User: The target is a choloylglycine hydrolase/NAAA C-terminal domain-containing protein from Lactobacillus.

Target sequence: MHVYDNPVHVLTNNPEFPDQLIKLSDYSDVTPHNPKNTLIPNVDLNLYSRGLGTHHLPGGMDSSSRFVKVAFTLSHAPKGKDEAENVTNFFHILHAVEQAKGLDEVEDNRYEYTMYTDCMNLDKGILYFTNYDNNHINAVDMHKADLDSEDLICFDLFKK

Starting minibinder: SDKFFLRQHDNGNPLFSPLGDLDVSGLTAKEAIEKARKEFPDALKPLTDEQVKFMLSFTPKIKN

Backbone model:
Amino acid sequence: MHVYDNPVHVLTNNPEFPDQLIKLSDYSDVTPHNPKNTLIPNVDLNLYSRGLGTHHLPGGMDSSSRFVKVAFTLSHAPKGKDEAENVTNFFHILHAVEQAKGLDEVEDNRYEYTMYTDCMNLDKGILYFTNYDNNHINAVDMHKADLDSEDLICFDLFKK
Amino acid sequence: SDKFFLRQHDNGNPLFSPLGDLDVSGLTAKEAIEKARKEFPDALKPLTDEQVKFMLSFTPKIKN
Repeated sequence: MHVYDNPVHVLTNNPEFPDQLIKLSDYSDVTPHNPKNTLIPNVDLNLYSRGLGTHHLPGGMDSSSRFVKVAFTLSHAPKGKDEAENVTNFFHILHAVEQAKGLDEVEDNRYEYTMYTDCMNLDKGILYFTNYDNNHINAVDMHKADLDSEDLICFDLFKK
Repeated sequence: SDKFFLRQHDNGNPLFSPLGDLDVSGLTAKEAIEKARKEFPDALKPLTDEQVKFMLSFTPKIKN
């Protein structure tokens, strides 16, 4: 099983995974398709907007809401034709649940925010990343890192 | 097709990456890999030790 094909497994910090699956069932009716009128079938409802099938997707910045949204988005995302398209699509998915400053208060009048987002191609050994200060996708080649050292050599992803 | 590992780290509460806040100060690479696998056995199970080491090498420091 590919890591990105099972985002629920990769995106949970066990042991809370079973509770997250139960919460997903509340959203079983969410769909990327235009909905049919099953509410009042004998009334001709004017479908005033596309995307109404996702109206029930949660918009909150809490972990449960973000988990539902990323699970839905990843499950329905098309596969890209090459690496560049796949990487681009993965950043669209992850940025859709990004926390901007000002939306999620922590203590001392500070806000939780998404510090970094990354997508590692495990087969090519390339880490693609963005950080909060710079929304350009950067790339780091694993084969340029000193992986033979007995010491853990760390790199700062916020350094430009 | 290629396999991808996706992470997203918020300050102090990583949502989509098991490695964001793992304290590996003072550890050798082998010790850091062992600690990571003990803490996140399901998430890291499909990764080689070299891939885990690479992920640990590129975990950004917390910026306040």

All structures and binding effects here are model predictions, with nothing measured. What does Q8L+P60T do to the binder?

Expert: Predicted affinity is about unchanged, so the parent sequence stays. In the binder's first strand, Gln8 hydrogen-bonds to the target's Arg66, Thr117 and Leu94 backbone. Leucine instead packs against target Leu94, Glu98, Thr114 and Thr117, which may compensate. In the binder's tail, Thr60 gives up proline's packing on target Tyr116 and Leu157.

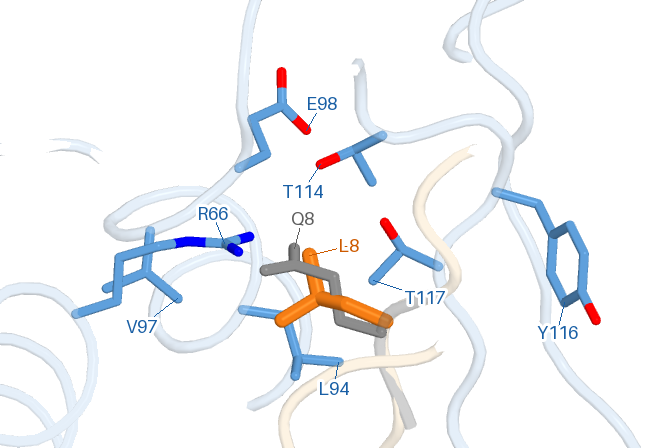
Q8L near target Arg66, Leu94 and Thr117, with the old side chain gray, the new one orange and target residues blue. Here and below, any dashes link polar atoms that lie close in one sampled model; some don't hold up in repeat predictions, and the text doesn't count them.

User: What about T28E+F54M?

Expert: Expected binding is much the same, and neither substitution is kept. Binder loop residue 28 goes from grazing target Glu150 to placing a like charge beside it. In the third helix, Phe54 rests on target Met120, Leu127 and Met142, while methionine reaches Gly125 and Met142, plausibly an adequate hydrophobic substitute.

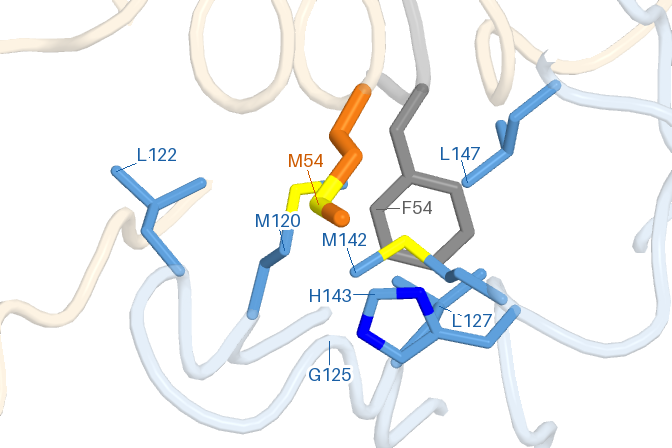
F54M among target Met120, Leu127 and Met142.

User: And K3L+M55L?

Expert: The computed effect is neutral, leaving the parent sequence in place. Binder residue 3, just before the first strand, hydrogen-bonds to target Leu122 and Asp123 through its backbone, which leucine does too while adding contact with target Val3. In the third helix, Leu55 sits on target Met120 as methionine does.

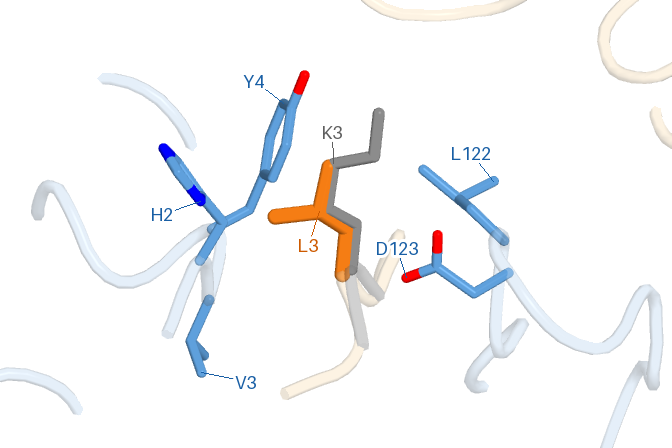
K3L beside target Val3, Leu122 and Asp123.

User: How does N11V+D42L fare?

Expert: It is a poorer predicted binder. Just past the first strand, binder Asn11 hydrogen-bonds to the backbone of target Tyr111 and Tyr113. Valine keeps only the main-chain bond to Tyr113 and loses packing on target Glu112, a possible cost. Binder residue 42, in the second helix, hardly reaches target His9 in either form.

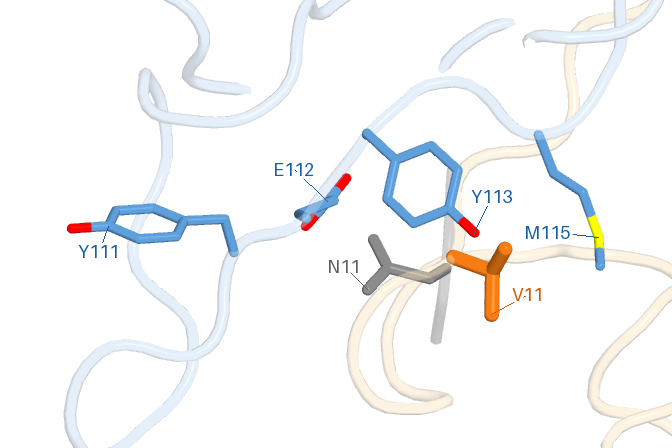
N11V near target Tyr111, Glu112 and Tyr113.

User: What happens with F4L+L15Y?

Expert: Predicted affinity is far lower. In the parent sequence, first-strand Phe4 nestles among target Glu83, Asn86, Val87, Phe90, Cys119 and Asn121, and second-strand Leu15 lies against target Arg66. Leucine may underfill the first site, or tyrosine crowd the second, but the variant has no reliable placement to inspect.

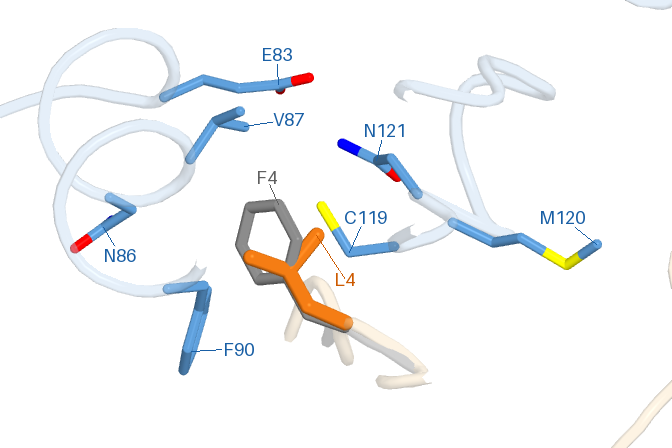
F4L with target Glu83, Phe90 and Asn121.

User: Does S17A+D42E change anything?

Expert: Predicted affinity holds roughly level, and the parent sequence remains. Both binder positions are peripheral: loop residue 17 brushes target Tyr116 before and Asn13 after, while residue 42 loses its faint touch on target His9.

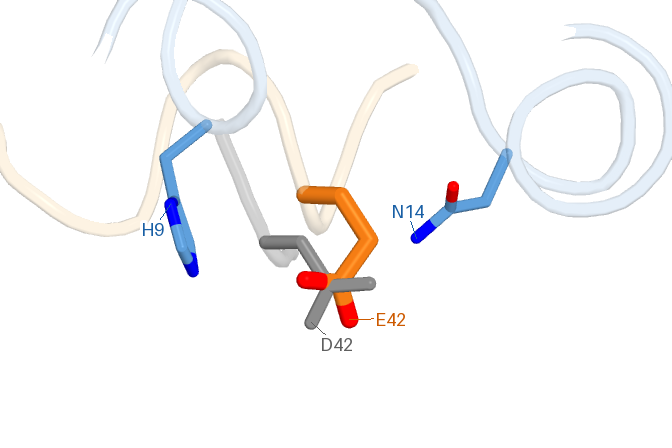
D42E near target His9 and Asn14.

User: What of K3Q+L6G?

Expert: This variant is expected to be a weaker binder. Binder Gln3 retains the backbone bonds to target Leu122 and Asp123, though not the packing on Leu122. In the first strand, Leu6 covers target Phe90, Leu94 and Cys119. Glycine leaves that hydrophobic patch almost bare and generally destabilizes strands, making it the likelier cause.

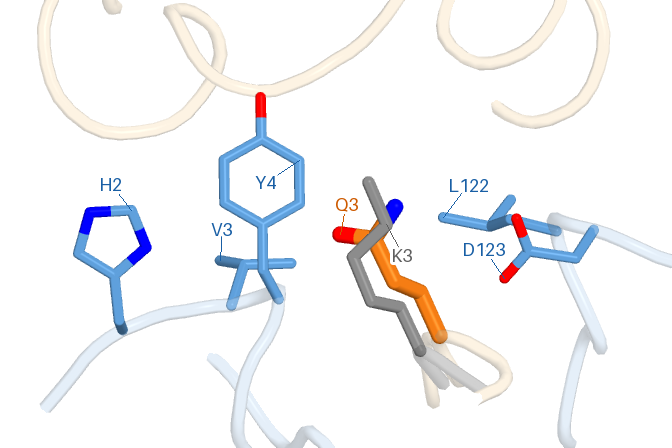
K3Q beside target Leu122 and Asp123.

User: How about F4E+P60H?

Expert: The pair is computed to be unfavorable. It replaces the binder's ring against target Phe90 with a charge that could be repelled by target Glu83, and removes the proline lying on target Tyr116 and Leu157. The modelled arrangement is too uncertain to show new contacts.

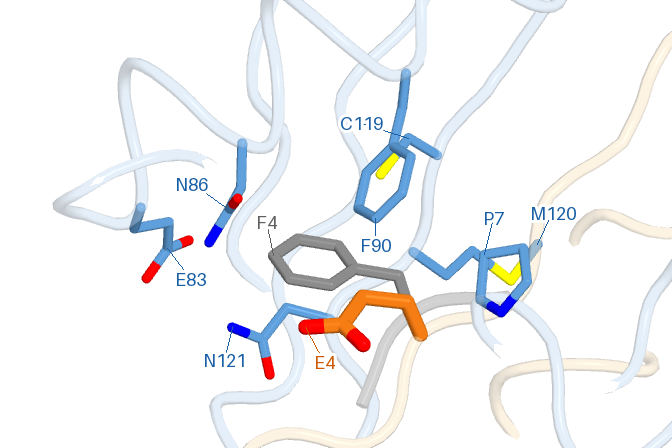
F4E with target Glu83, Asn86 and Phe90.

User: What does D21N+S57A give?

Expert: It is a better predicted binder and becomes the parent sequence. Binder loop residue Asp21 has no lasting contact, whereas neutral asparagine packs on target Asn13. After the third helix, Ser57 hydrogen-bonds to the backbone of target Ile153 and Phe155; alanine simply packs on Ile153. Binder Ala29 and Ala32 also settle against target Leu152. A snugger nonpolar fit may help, though neither substitution can be credited alone.

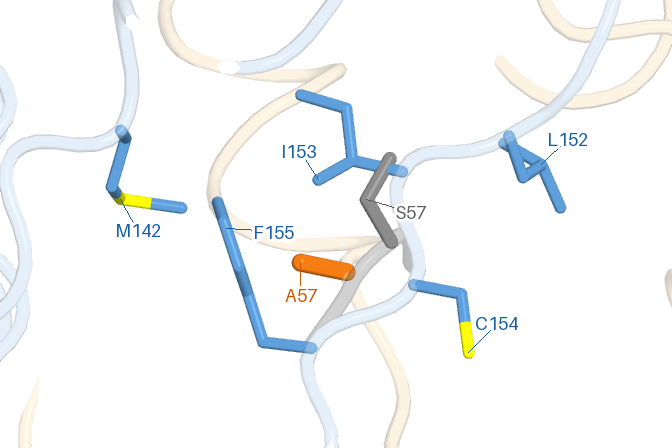
S57A next to target Leu152, Ile153 and Phe155.

User: And Q8Y+D10W on that background?

Expert: Predicted affinity is lower. Binder Tyr8 trades glutamine's bonds for others to target Val97, Gln99 and Thr114. Further along the strand, Asp10 has a salt bridge to target Arg66 and hydrogen bonds to Gln99 and Thr114, while tryptophan only leans on target Glu112. Two bulky rings may suit this largely polar stretch poorly.

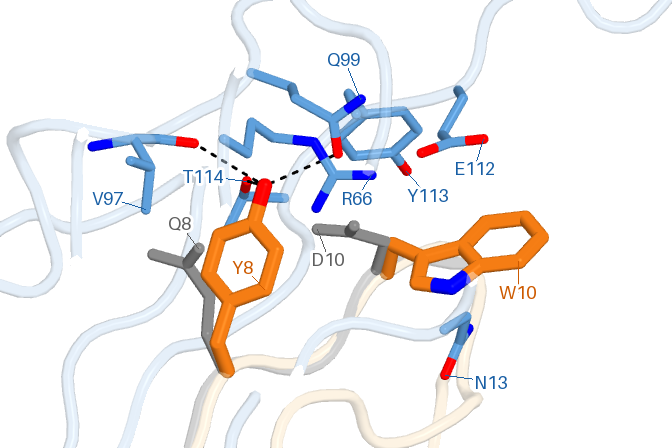
Q8Y and D10W near target Arg66, Gln99, Glu112 and Thr114.

User: What is the effect of R7V+I62K?

Expert: A weaker binder is expected. Binder Val7 preserves strand pairing with target Asp118 but loses arginine's salt bridge and packing there. In the tail, Ile62 touches target Met115 and Phe158, and lysine finds no stable partner. Either loss could matter.

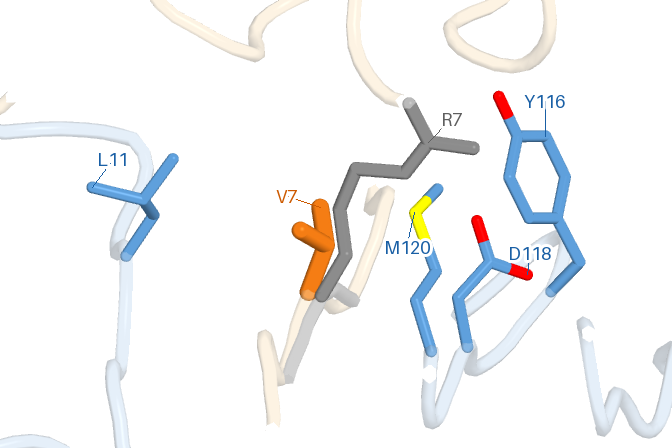
R7V opposite target Tyr116 and Asp118.

User: How does K3L+M55Y compare?

Expert: It is computed to be strongly unfavorable. Binder Leu3 keeps its backbone bonds and packs on target Leu122, but forfeits a salt bridge that lysine now makes with target Asp123. Binder residue 55 moves from target Leu122 to Met120. Since K3L is tolerated alongside M55L, tyrosine's bulk is the main suspect, although that comparison involves the earlier parent sequence.

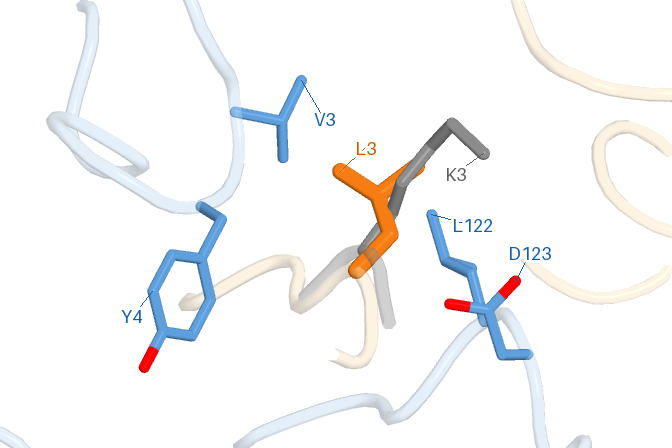
K3L with target Val3, Leu122 and Asp123.

User: What about A29L+N64Y?

Expert: The result is a poorer predicted binder. In the first helix, binder Ala29 makes a backbone hydrogen bond to target Glu150 and packs on Leu152. Leucine loses both and merely skims target Leu147 and Ser149, suggesting too little room. At the binder's C-terminus, tyrosine loses asparagine's glancing contact with target Tyr113.

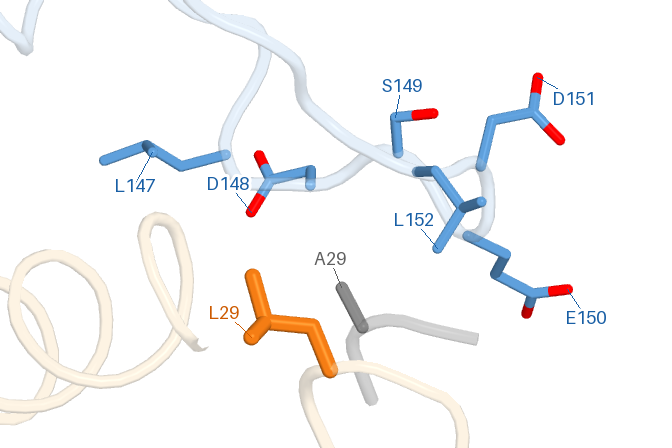
A29L near target Ser149, Glu150 and Leu152.

User: And P14E+S17V?

Expert: Predicted affinity falls. In the binder's second strand, Pro14 forms a backbone hydrogen bond with target Asn13, which glutamate only grazes. Binder Val17 loses serine's faint contact with target Val10. The binder also shifts, lifting Ala29 and Ala32 off target Leu152, a movement these small local changes do not readily explain.

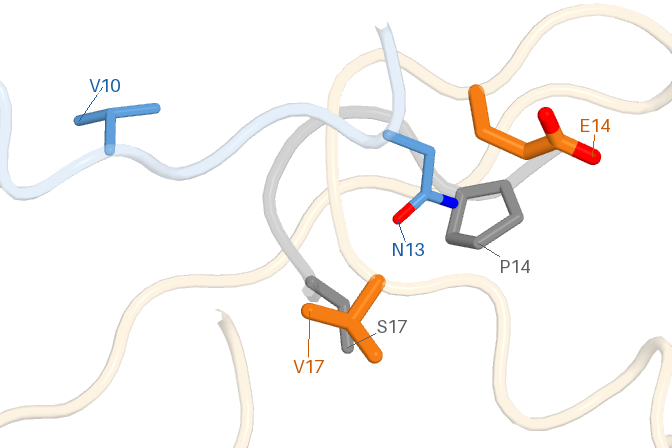
P14E and S17V near target Val10 and Asn13.

User: Where does K53R+F54N land?

Expert: It is expected to be a much weaker binder. In the third helix, Arg53 keeps lysine's bonds to the backbone of target Leu147 and Ser149 and adds one to Asp151. Binder Phe54 now packs among target Gly125, Met142, His143, Leu147 and Ile153, and asparagine exchanges all that for a hydrogen bond to the target's Leu122 backbone. With methionine tolerated earlier, this site probably needs hydrophobic bulk.

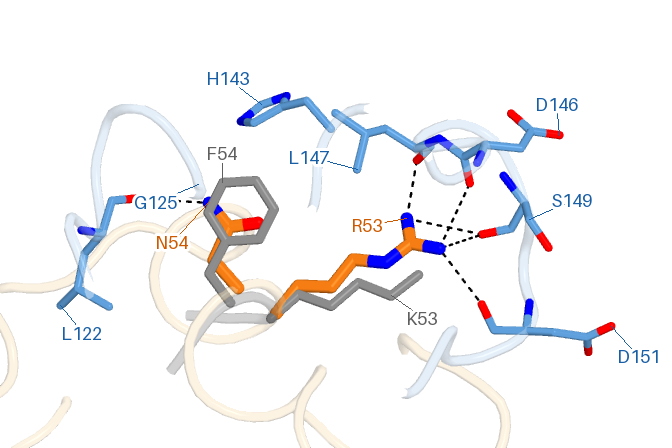
F54N and K53R near target Leu122, Leu147 and Asp151.

User: What does R7L+T59K do?

Expert: Together they are computed to be unfavorable. Like valine, binder Leu7 keeps the backbone pairing with target Asp118 without the salt bridge. In the tail, Thr59 packs on target Tyr116 and bonds to the backbone of Phe155 and Leu157, whereas lysine scarcely reaches target Leu152. The binder changes position, possibly because it loses both anchors.

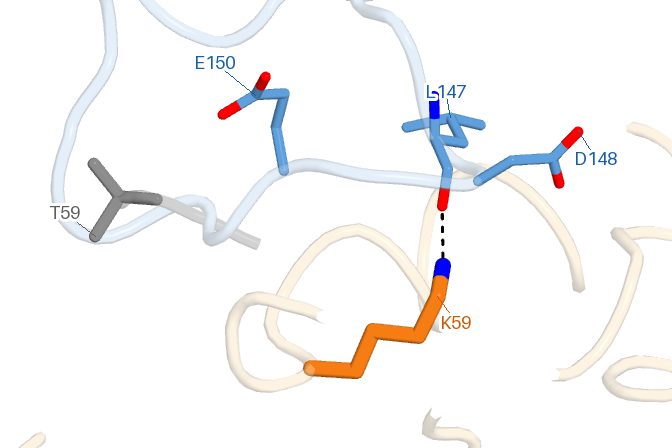
T59K near target Leu147, Asp148 and Glu150, with the old binder laid onto the new pose.

User: How does D2M+A32I turn out?

Expert: Predicted affinity drops sharply. Near the binder's N-terminus, Asp2 hydrogen-bonds to target Asn121 and forms a salt bridge with Lys124, despite the nearby target acids Glu83 and Asp123. Methionine only packs on Asp123 and Lys124. In the first helix, Ile32 loses alanine's contact with target Leu152, and binder Val24 and Ala29 lose contacts too, perhaps because the larger side chain disturbs the fold.

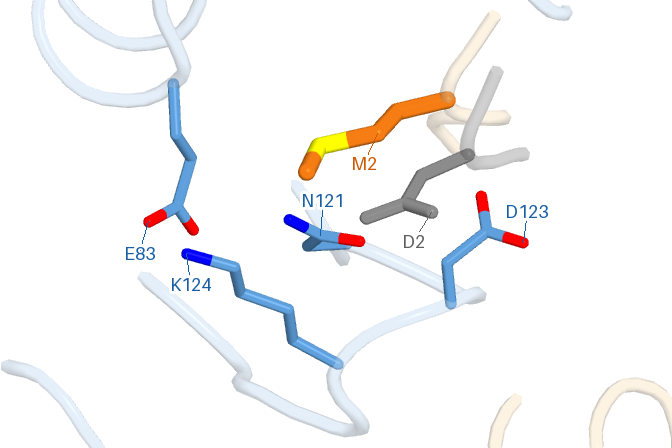
D2M among target Asn121, Asp123 and Lys124.

User: What about F4Y+D10E?

Expert: This variant is expected to be a stronger binder and takes over as the parent sequence. Binder Tyr4 keeps a ring on target Phe90 and adds hydrogen bonds to Glu83 and Asn121, which seems to suit a hydrophobic site with a polar rim. Binder Glu10 packs on target Glu112 and Met115, giving up aspartate's bonds to Arg66, Gln99 and Thr114, so those appear dispensable. The contacts point toward tyrosine, but no variant separates the two substitutions.

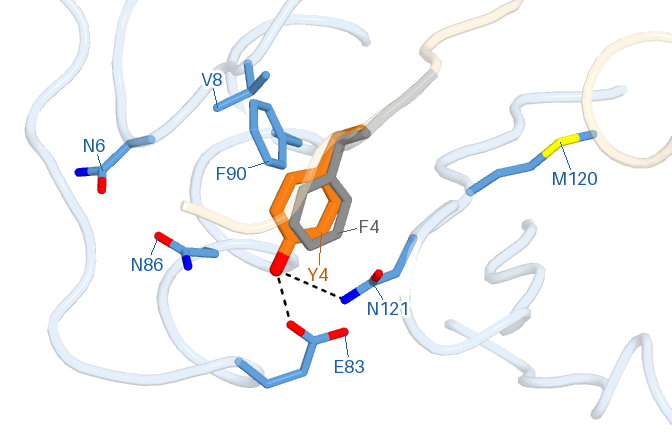
F4Y with target Glu83, Phe90 and Asn121.

User: And D2M+P18Y?

Expert: It is a far poorer predicted binder. Methionine cannot supply binder Asp2's salt bridge to target Lys124, while the loop residue Pro18 has only marginal contact with target His9 and Leu11 to lose. No trustworthy pose emerges. D2M appears in two large setbacks, which implicates it, though always with another substitution.

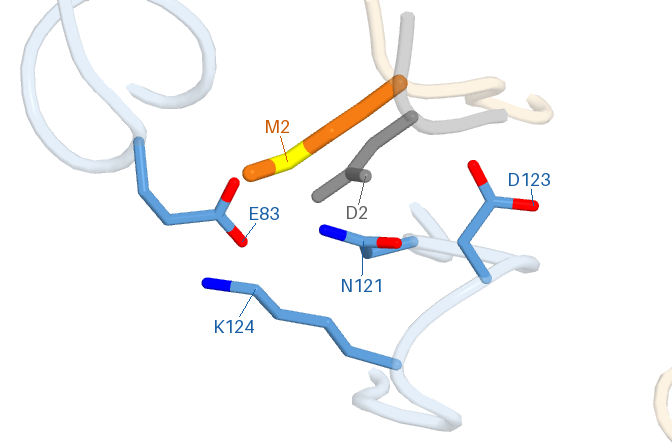
D2M with target Glu83, Asn121 and Lys124.

User: Which design is best overall, and what does this target want?

Expert: The best carries F4Y+D10E+D21N+S57A. It has a confidently modelled interface and much higher predicted affinity than the start.

Its sequence: SDKYFLRQHENGNPLFSPLGNLDVSGLTAKEAIEKARKEFPDALKPLTDEQVKFMLAFTPKIKN

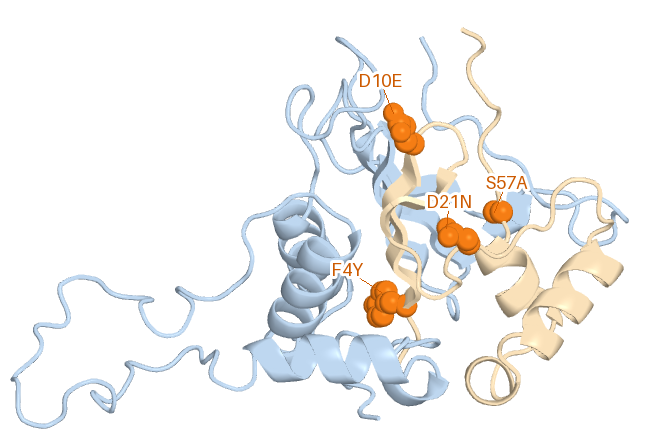
The whole final complex, with the target pale blue, the binder pale orange and side chains that differ from the start as orange spheres.

The predictions favor a binder strand paired with the target between Met115 and Leu122. Along it, they favor aspartate at binder position 2 for target Lys124, an aromatic at 4 against Phe90, preferably tyrosine, leucine at 6 over Phe90 and Leu94, and arginine at 7 for Asp118. Binder position 3 accepts leucine, 8 glutamine or leucine, and 10 either acid.

On the other contact surface, they favor alanines at binder positions 29 and 32 against target Leu152, a large hydrophobe at 54 near Met142, methionine or leucine at 55, alanine at 57 beside Ile153, and Thr59 and Ile62 in the tail.

Since all substitutions come in pairs, these preferences are inferences. They argue against losing the charges at binder positions 2 and 7, the ring at 4 or the hydrophobic bulk at 6 and 54, and against larger side chains at 29 and 32, tyrosine at 55, or bulky rings at both 8 and 10.